# Substitutions in a minibinder against a thioredoxin family protein

Target, a thioredoxin family protein: MTVTLLDFYADWCGPCKTQDPILEDLEEEWDSVDFEKVNVDEEQDVANEYQVRSLPTLIVENDDGIVDRFVGVTQAEDLAAALEKASA

Starting minibinder: PPYFFNEASFNLPGWKIAHELKKRGASHEEASEVYDLMIEWQDLAEKGEKDEDLKKRIRDLVEKILAEN

Backbone model:
Amino acid sequence: MTVTLLDFYADWCGPCKTQDPILEDLEEEWDSVDFEKVNVDEEQDVANEYQVRSLPTLIVENDDGIVDRFVGVTQAEDLAAALEKASA
Amino acid sequence: PPYFFNEASFNLPGWKIAHELKKRGASHEEASEVYDLMIEWQDLAEKGEKDEDLKKRIRDLVEKILAEN
């Protein structure tokens, strides 16, 4: 089961910068999960495909599809729960 | 002429508006300010509160930014 956490962001997005250290710490704990950043200014088609409206948006997905979606700065506890669910 | 921002724009994702403003010369700060106000307006609208003063403020800010660039 491949688990991916997608972080939709933009360089002008202040709350996205608040999210960054939370994801960096989480990535150290979850080394089997692919952490991918999607810059909406560079990858608009991807942001449209996932129907992203506001930033940051965090999406946890696995081989079966989207497991959870979080809008706004999201704490590690909630993200970890989604990663455990996606890994199961 | 800058017709990209109209009444229907208030229903678009705020990052699309910020993206279009940056393409037209807006700074990071200007794009972020419009984005933040758009999110605030859309959050109120989801609760059934149509804040017309905020909507006018957003429109005026976008027009000002475009006029400067």

All structures and outcomes described here were predicted by computation, and none was tested experimentally.

1. If given Y35M, the binder was predicted to bind about as well as the starting design, which remained the incumbent. Binder Tyr35, in helix 3, had rested against target Trp12 and hydrogen-bonded to the backbone of target Leu55. Methionine gave up that bond but touched target Trp12, Ser54 and Leu55. Among other shifts, backbone bonding to target Arg53 passed from binder Asn11 to Gly14 and Trp15, so gains may have offset losses.

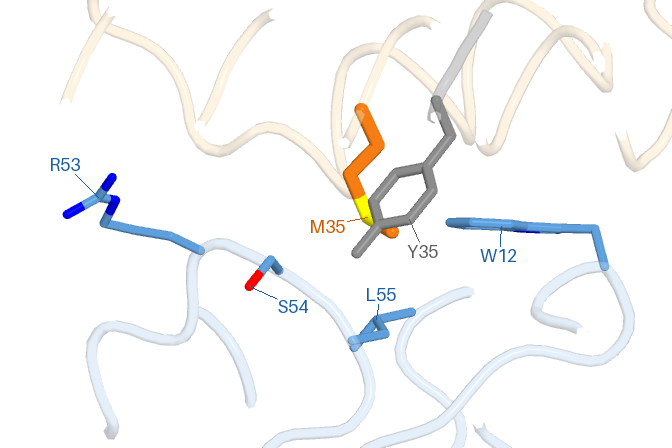
Y35M, with the old side chain in gray, the new one in orange, and target Trp12, Arg53, Ser54 and Leu55 in blue. These views use one predicted model apiece and draw its polar contacts as dashes; a bond that most other predictions lack is treated as absent in the text.

2. Were the binder to take on L12I+Y35W, the predicted result would be a large loss of binding. Binder Leu12, in a loop, had only grazed target Arg53, whereas Tyr35 had both packed and hydrogen-bonded. The design could not be placed reliably on the target. Tryptophan may have been too bulky beside target Trp12, but the two substitutions were not separated.

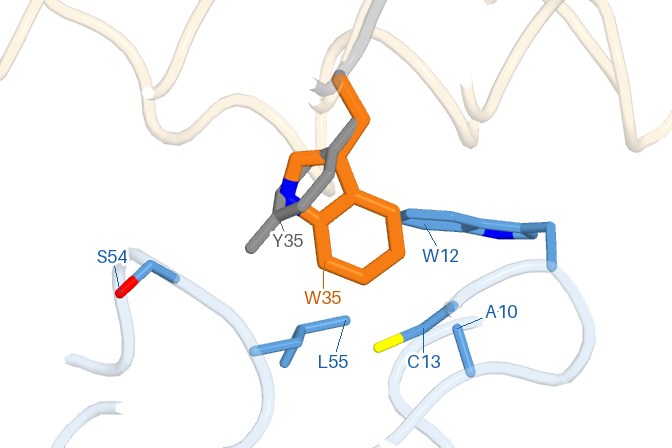
Y35W, laid onto the earlier design's pose, with target Ala10, Trp12, Cys13, Ser54 and Leu55.

3. With H28K in place, predicted binding rose, and this design became the incumbent. Binder residue 28, in helix 3, lay against target Trp12 as either histidine or lysine, and binder Lys22 gained a salt bridge to target Asp41. The flexible hydrocarbon stem of lysine can lie along an indole ring, and its charge may have suited the nearby target Asp11.

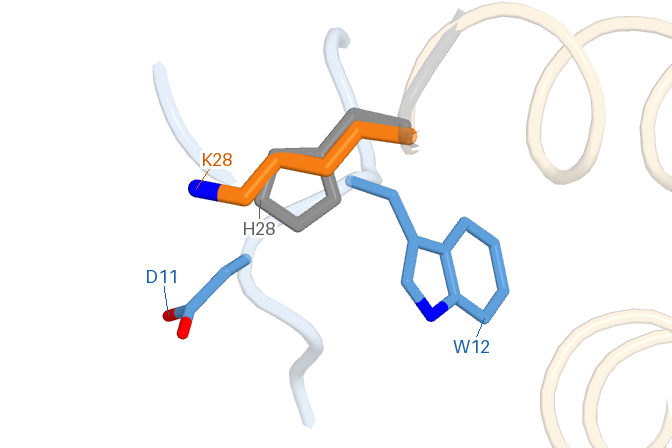
H28K beside target Asp11 and Trp12.

4. The computed binding outcome for P13E, compared with the incumbent, was a large loss. Binder Pro13, in the loop before helix 2, had leaned on target Arg53. Glutamate kept that contact but formed no salt bridge despite the opposite charges, and binder Tyr35 and Ile39 lost touch with target Ser54. Proline's restricted backbone may have been holding the loop in a useful shape.

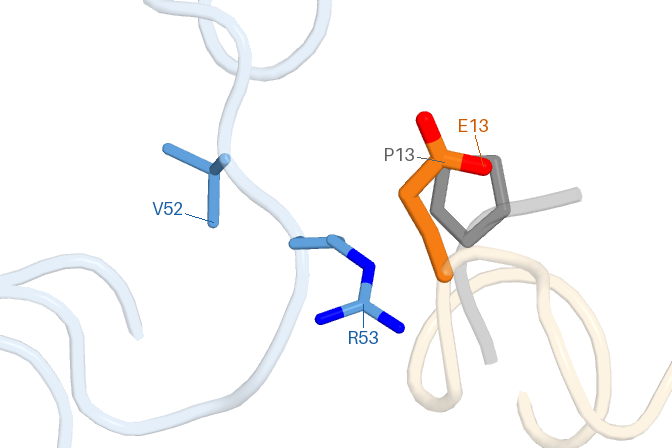
P13E with target Val52 and Arg53.

5. Y35P appeared, in the prediction, to impair binding severely. No dependable bound arrangement emerged. Binder Tyr35 had contacted target Trp12 and Ser54 and bonded to the Leu55 backbone. Proline has neither the reach nor the polar group for this, and it probably also disturbed helix 3.

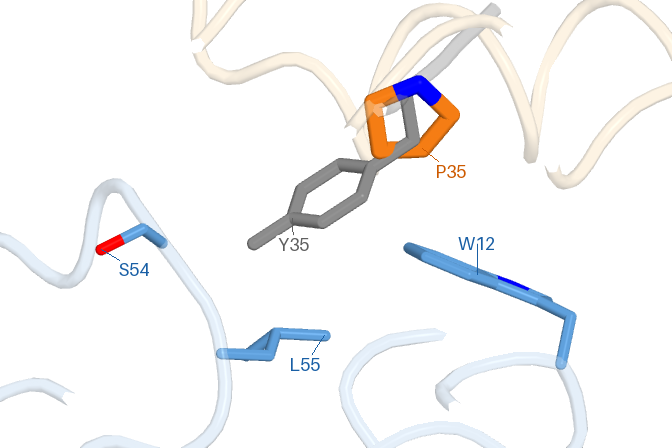
Y35P, superimposed on the earlier design's pose, with target Trp12, Ser54 and Leu55.

6. If given P13N, the binder was expected to bind far worse than the incumbent. Asparagine kept the loop's contact with target Arg53 and added a hydrogen bond to the backbone of target Val52, while the salt bridge from binder Lys22 to target Asp41 disappeared. The extra bond seemingly could not make up for removing the rigid proline ring.

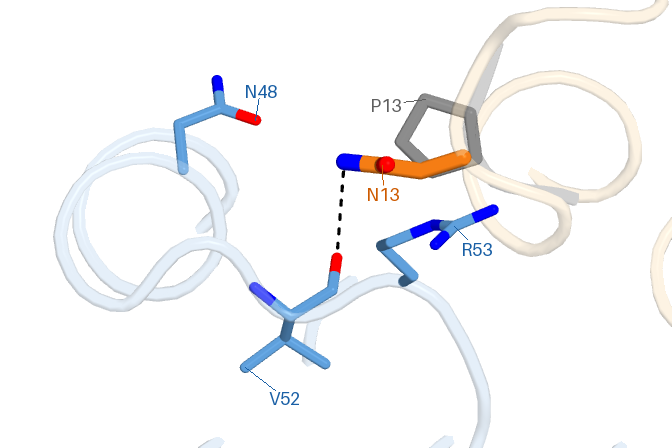
P13N with target Asn48, Val52 and Arg53.

7. Were the binder to carry L12M+G14W, the modelled result would be a steep drop in binding. Binder Leu12 in the loop and Gly14 at the start of helix 2 had each only brushed target Arg53, and the new design had no trustworthy placement. A large ring in place of glycine may have hindered the backbone's close approach, although this pair could not show which substitution was responsible.

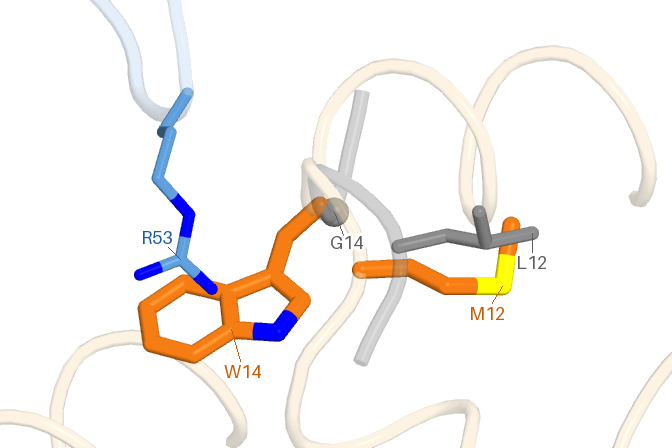
L12M+G14W near target Arg53.

8. With K16V+H19Y in helix 2, predicted binding fell below that of the incumbent. Binder Lys16 had hydrogen-bonded to target Asn48, whereas valine made no lasting contact. Binder His19 had hydrogen-bonded to target Asp41 and Gln44, and tyrosine lay against both without those bonds. The lost polar contacts were a plausible cause, though the share of each substitution was unknown.

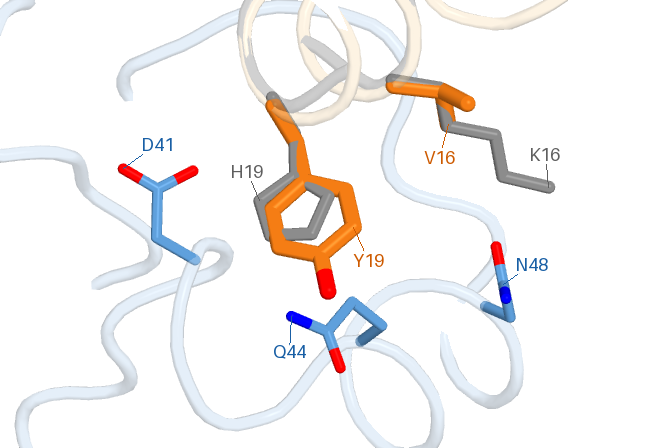
K16V+H19Y with target Asp41, Gln44 and Asn48.

9. The predicted outcome for P13L, set against the incumbent, was a heavy loss of binding. Where binder Pro13 had rested on target Arg53, the leucine design yielded no reliable complex. A nonpolar side chain was evidently not enough, which fitted the idea that proline shaped the loop.

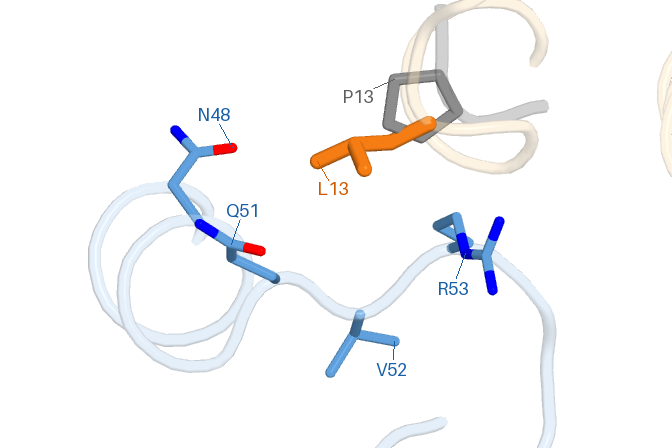
P13L with target Asn48, Gln51, Val52 and Arg53.

10. S32G+Y35H appeared to improve modelled binding, and both substitutions joined H28K in the new incumbent. In helix 3, binder Ser32 had hydrogen-bonded to the backbone of target Trp12, a residue that glycine scarcely reached. His35 kept tyrosine's contacts with target Trp12 and Ser54 and its bond to the Leu55 backbone, and also packed against Leu55. Binder Ala31 now met target Trp12, binder Lys28 met target Asp11, and binder Trp15 formed a backbone-to-backbone bond with target Arg53. The smaller residues may have let the helix settle closer, but neither could be credited alone.

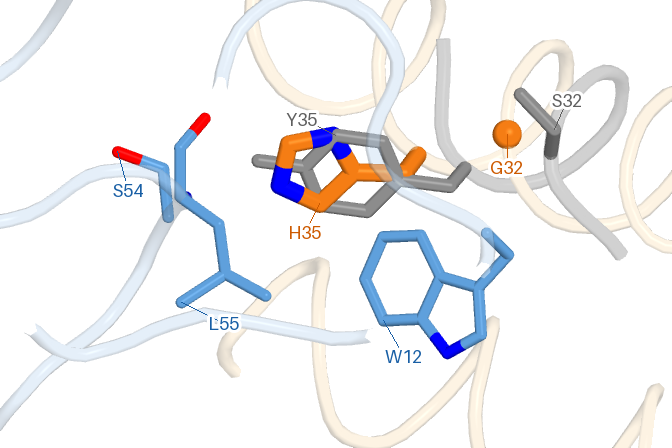
S32G+Y35H with target Trp12, Ser54 and Leu55.

11. If given G14W alone, the binder was predicted to bind far worse. In the incumbent, binder Gly14 made a backbone-to-backbone hydrogen bond with target Arg53. Tryptophan retained it and added packing against target Arg53 and Ser54, while binder His19 gained packing against target Gln44. These contacts did not explain the loss, although strain from fitting a large residue into a glycine site was one possibility.

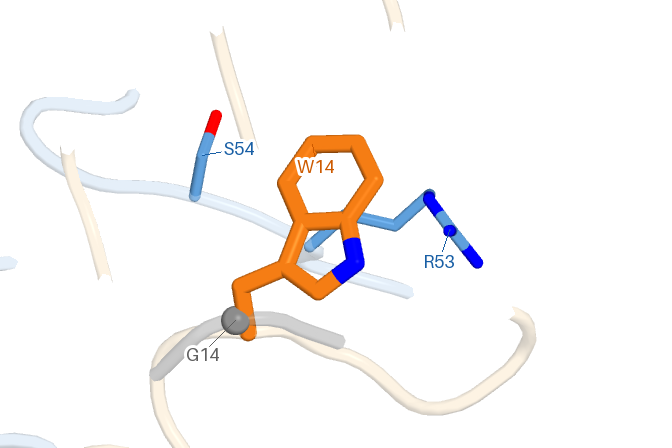
G14W beside target Arg53 and Ser54.

12. Were the binder to take on K28Y, the expected result would be weaker binding than the incumbent's. Tyrosine in helix 3 touched target Asp11 and Trp12 just as lysine had, so the contacts gave no direct reason. Lysine had now outperformed both histidine and tyrosine here, suggesting a preference for a flexible, positive side chain beside the target's aspartate and indole.

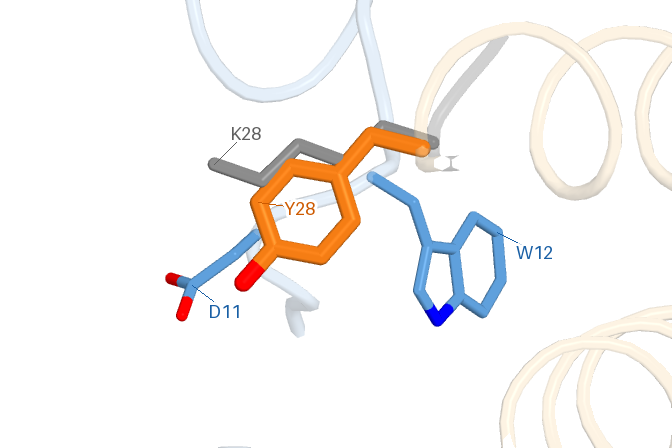
K28Y with target Asp11 and Trp12.

13. With K22R+Q42M in place, computed binding stayed about level, and the incumbent was kept. Binder Arg22, in helix 2, preserved lysine's contact with target Trp12 and added a salt bridge to target Asp11. Binder residue 42, in helix 3, only skimmed target Arg53 before and after. Arg53 gained a salt bridge with binder Glu46 but lost its hydrogen bond to the backbone of binder Asn11. Exposed salt bridges compete with water, which may have limited their value.

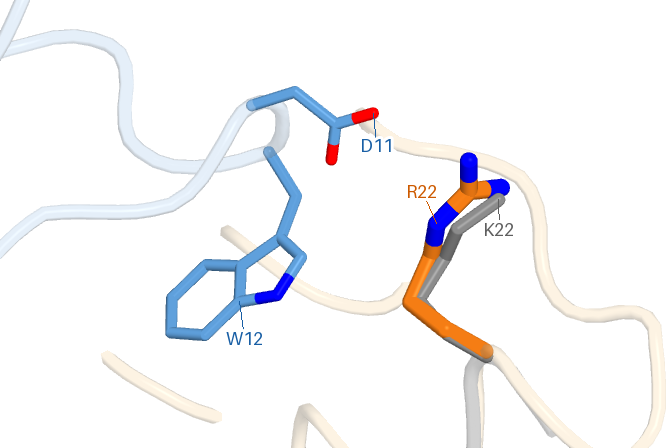
K22R with target Asp11 and Trp12.

14. The modelled outcome for L12P+A18T, relative to the incumbent, was a large loss of binding, with no credible docked structure. Binder Ala18, in helix 2, had sat against target Trp12, and Leu12 had lain at the fringe of target Arg53. Branched threonine may have crowded the indole or weakened the helix, or proline may have bent the loop.

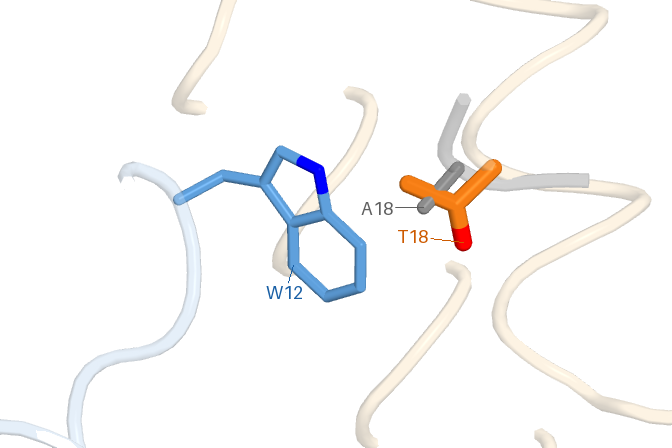
A18T next to target Trp12.

15. A18R+H19R appeared to weaken predicted binding greatly, leaving the binder's position uncertain. In helix 2 of the incumbent, Ala18 had touched target Trp12, and His19 had hydrogen-bonded to target Asp41 and Gln44. The nearby target surface was acidic, but two long arginines may have been too much for a space that had held compact residues.

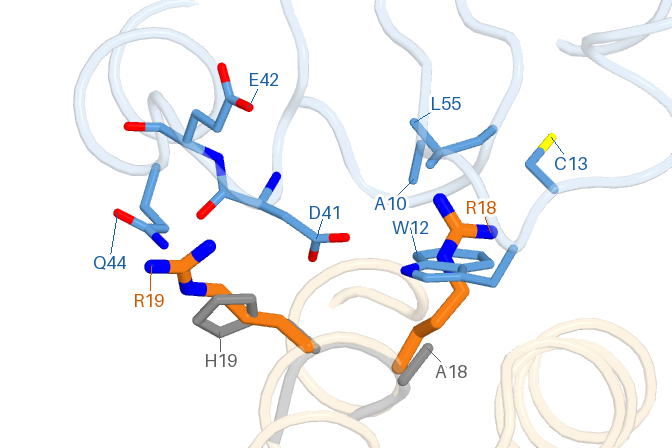
A18R+H19R, laid onto the earlier design's pose, with target residues including Trp12, Asp41, Glu42 and Gln44.

16. If given H35F, the binder was expected to bind far worse than the incumbent. Phenylalanine still touched target Trp12 and Leu55 but lost histidine's contact with Ser54 and its bond to the Leu55 backbone. The backbone bond between binder Trp15 and target Arg53 also went. Methionine had lacked the Leu55 bond without penalty in design 1, so that bond alone was an incomplete explanation. A rigid ring with no polar group may have adapted less well than a flexible chain, though the two were tried in different backgrounds.

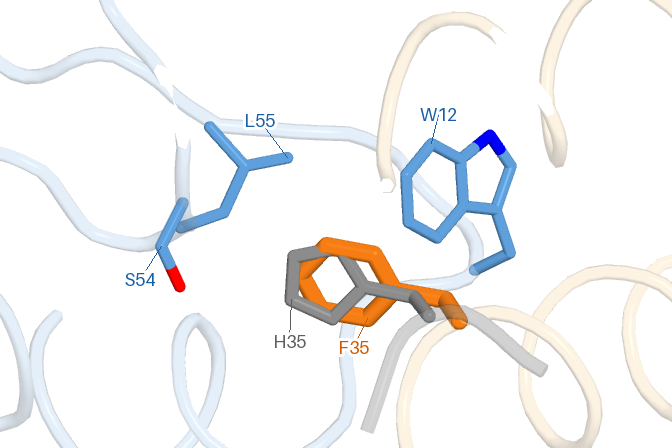
H35F with target Trp12, Ser54 and Leu55.

17. Were the binder to adopt I39V, the predicted result would be improved binding, and this design became the incumbent. Binder Ile39, in helix 3, had pressed against target Ser54, which the shorter valine hardly reached. No new contact accounted for the gain. Removing a methyl group may have eased crowding at the edge of the interface.

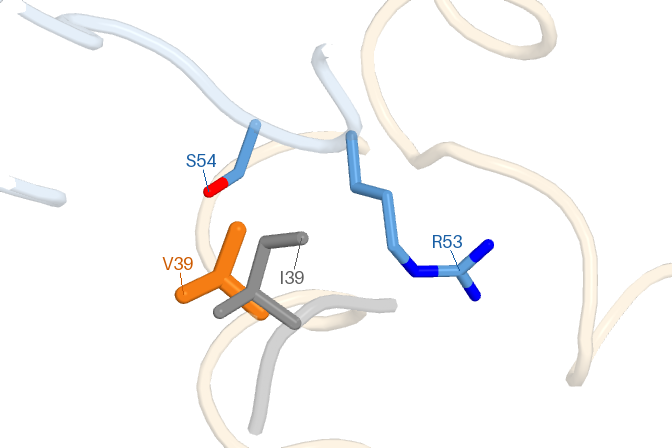
I39V near target Arg53 and Ser54.

18. With P13F in place, predicted binding fell sharply. Phenylalanine in the binder's loop spread across target Gln51, Val52 and Arg53, where proline had touched only Arg53. Binder Glu46 gained a salt bridge to that arginine, while binder Asn11 lost its backbone bond to it. As with the other replacements of Pro13, loop shape seemed to matter more than side-chain contact.

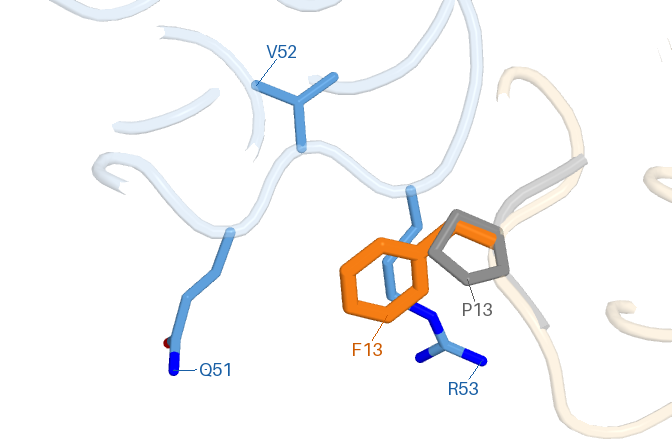
P13F with target Gln51, Val52 and Arg53.

The best design overall was design 17, carrying H28K+S32G+Y35H+I39V. It was predicted to bind far better than the starting design, and its interface was modelled with confidence.

Final sequence: PPYFFNEASFNLPGWKIAHELKKRGASKEEAGEVHDLMVEWQDLAEKGEKDEDLKKRIRDLVEKILAEN

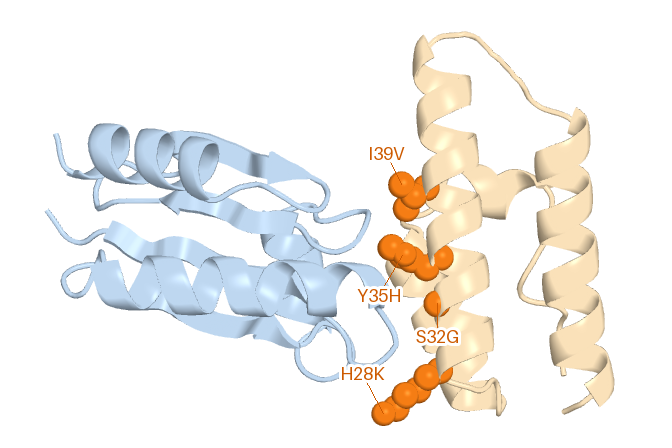
The whole final complex, with the target in pale blue, the binder in pale orange and the side chains that differ from the start as orange spheres.

The predictions favored a binder that surrounded target Trp12 and hydrogen-bonded to the target backbone from Val52 to Leu55. Binder Trp15, which was never varied, lay at the center, touching target Trp12, Val40, Gln44, Ala47, Val52, Arg53 and Leu55 and bonding to the backbones of Val52 and Arg53. Binder Ala18, Lys22, Lys28, Ala31 and His35 also lined target Trp12. On the polar flank, binder His19 bonded to target Asp41 and Gln44, and binder Lys16 to target Asn48.

The preferred binder residues were proline at 13 and glycine at 14 beside target Arg53, a flexible positive side chain at 28, and valine over isoleucine at 39. At 35, the predictions favored a compact ring able to hydrogen-bond, as histidine paired with glycine at 32. They argued against replacing Pro13 and against tryptophan at 14, tyrosine at 28, and proline or phenylalanine at 35. Larger residues at 18 and removal of the hydrogen bonds at 16 and 19 were also disfavored, though only in paired substitutions. Extra bulk or salt bridges did not reliably improve predicted binding, and the target seemed best suited to a close fit of mostly compact side chains around the two tryptophans.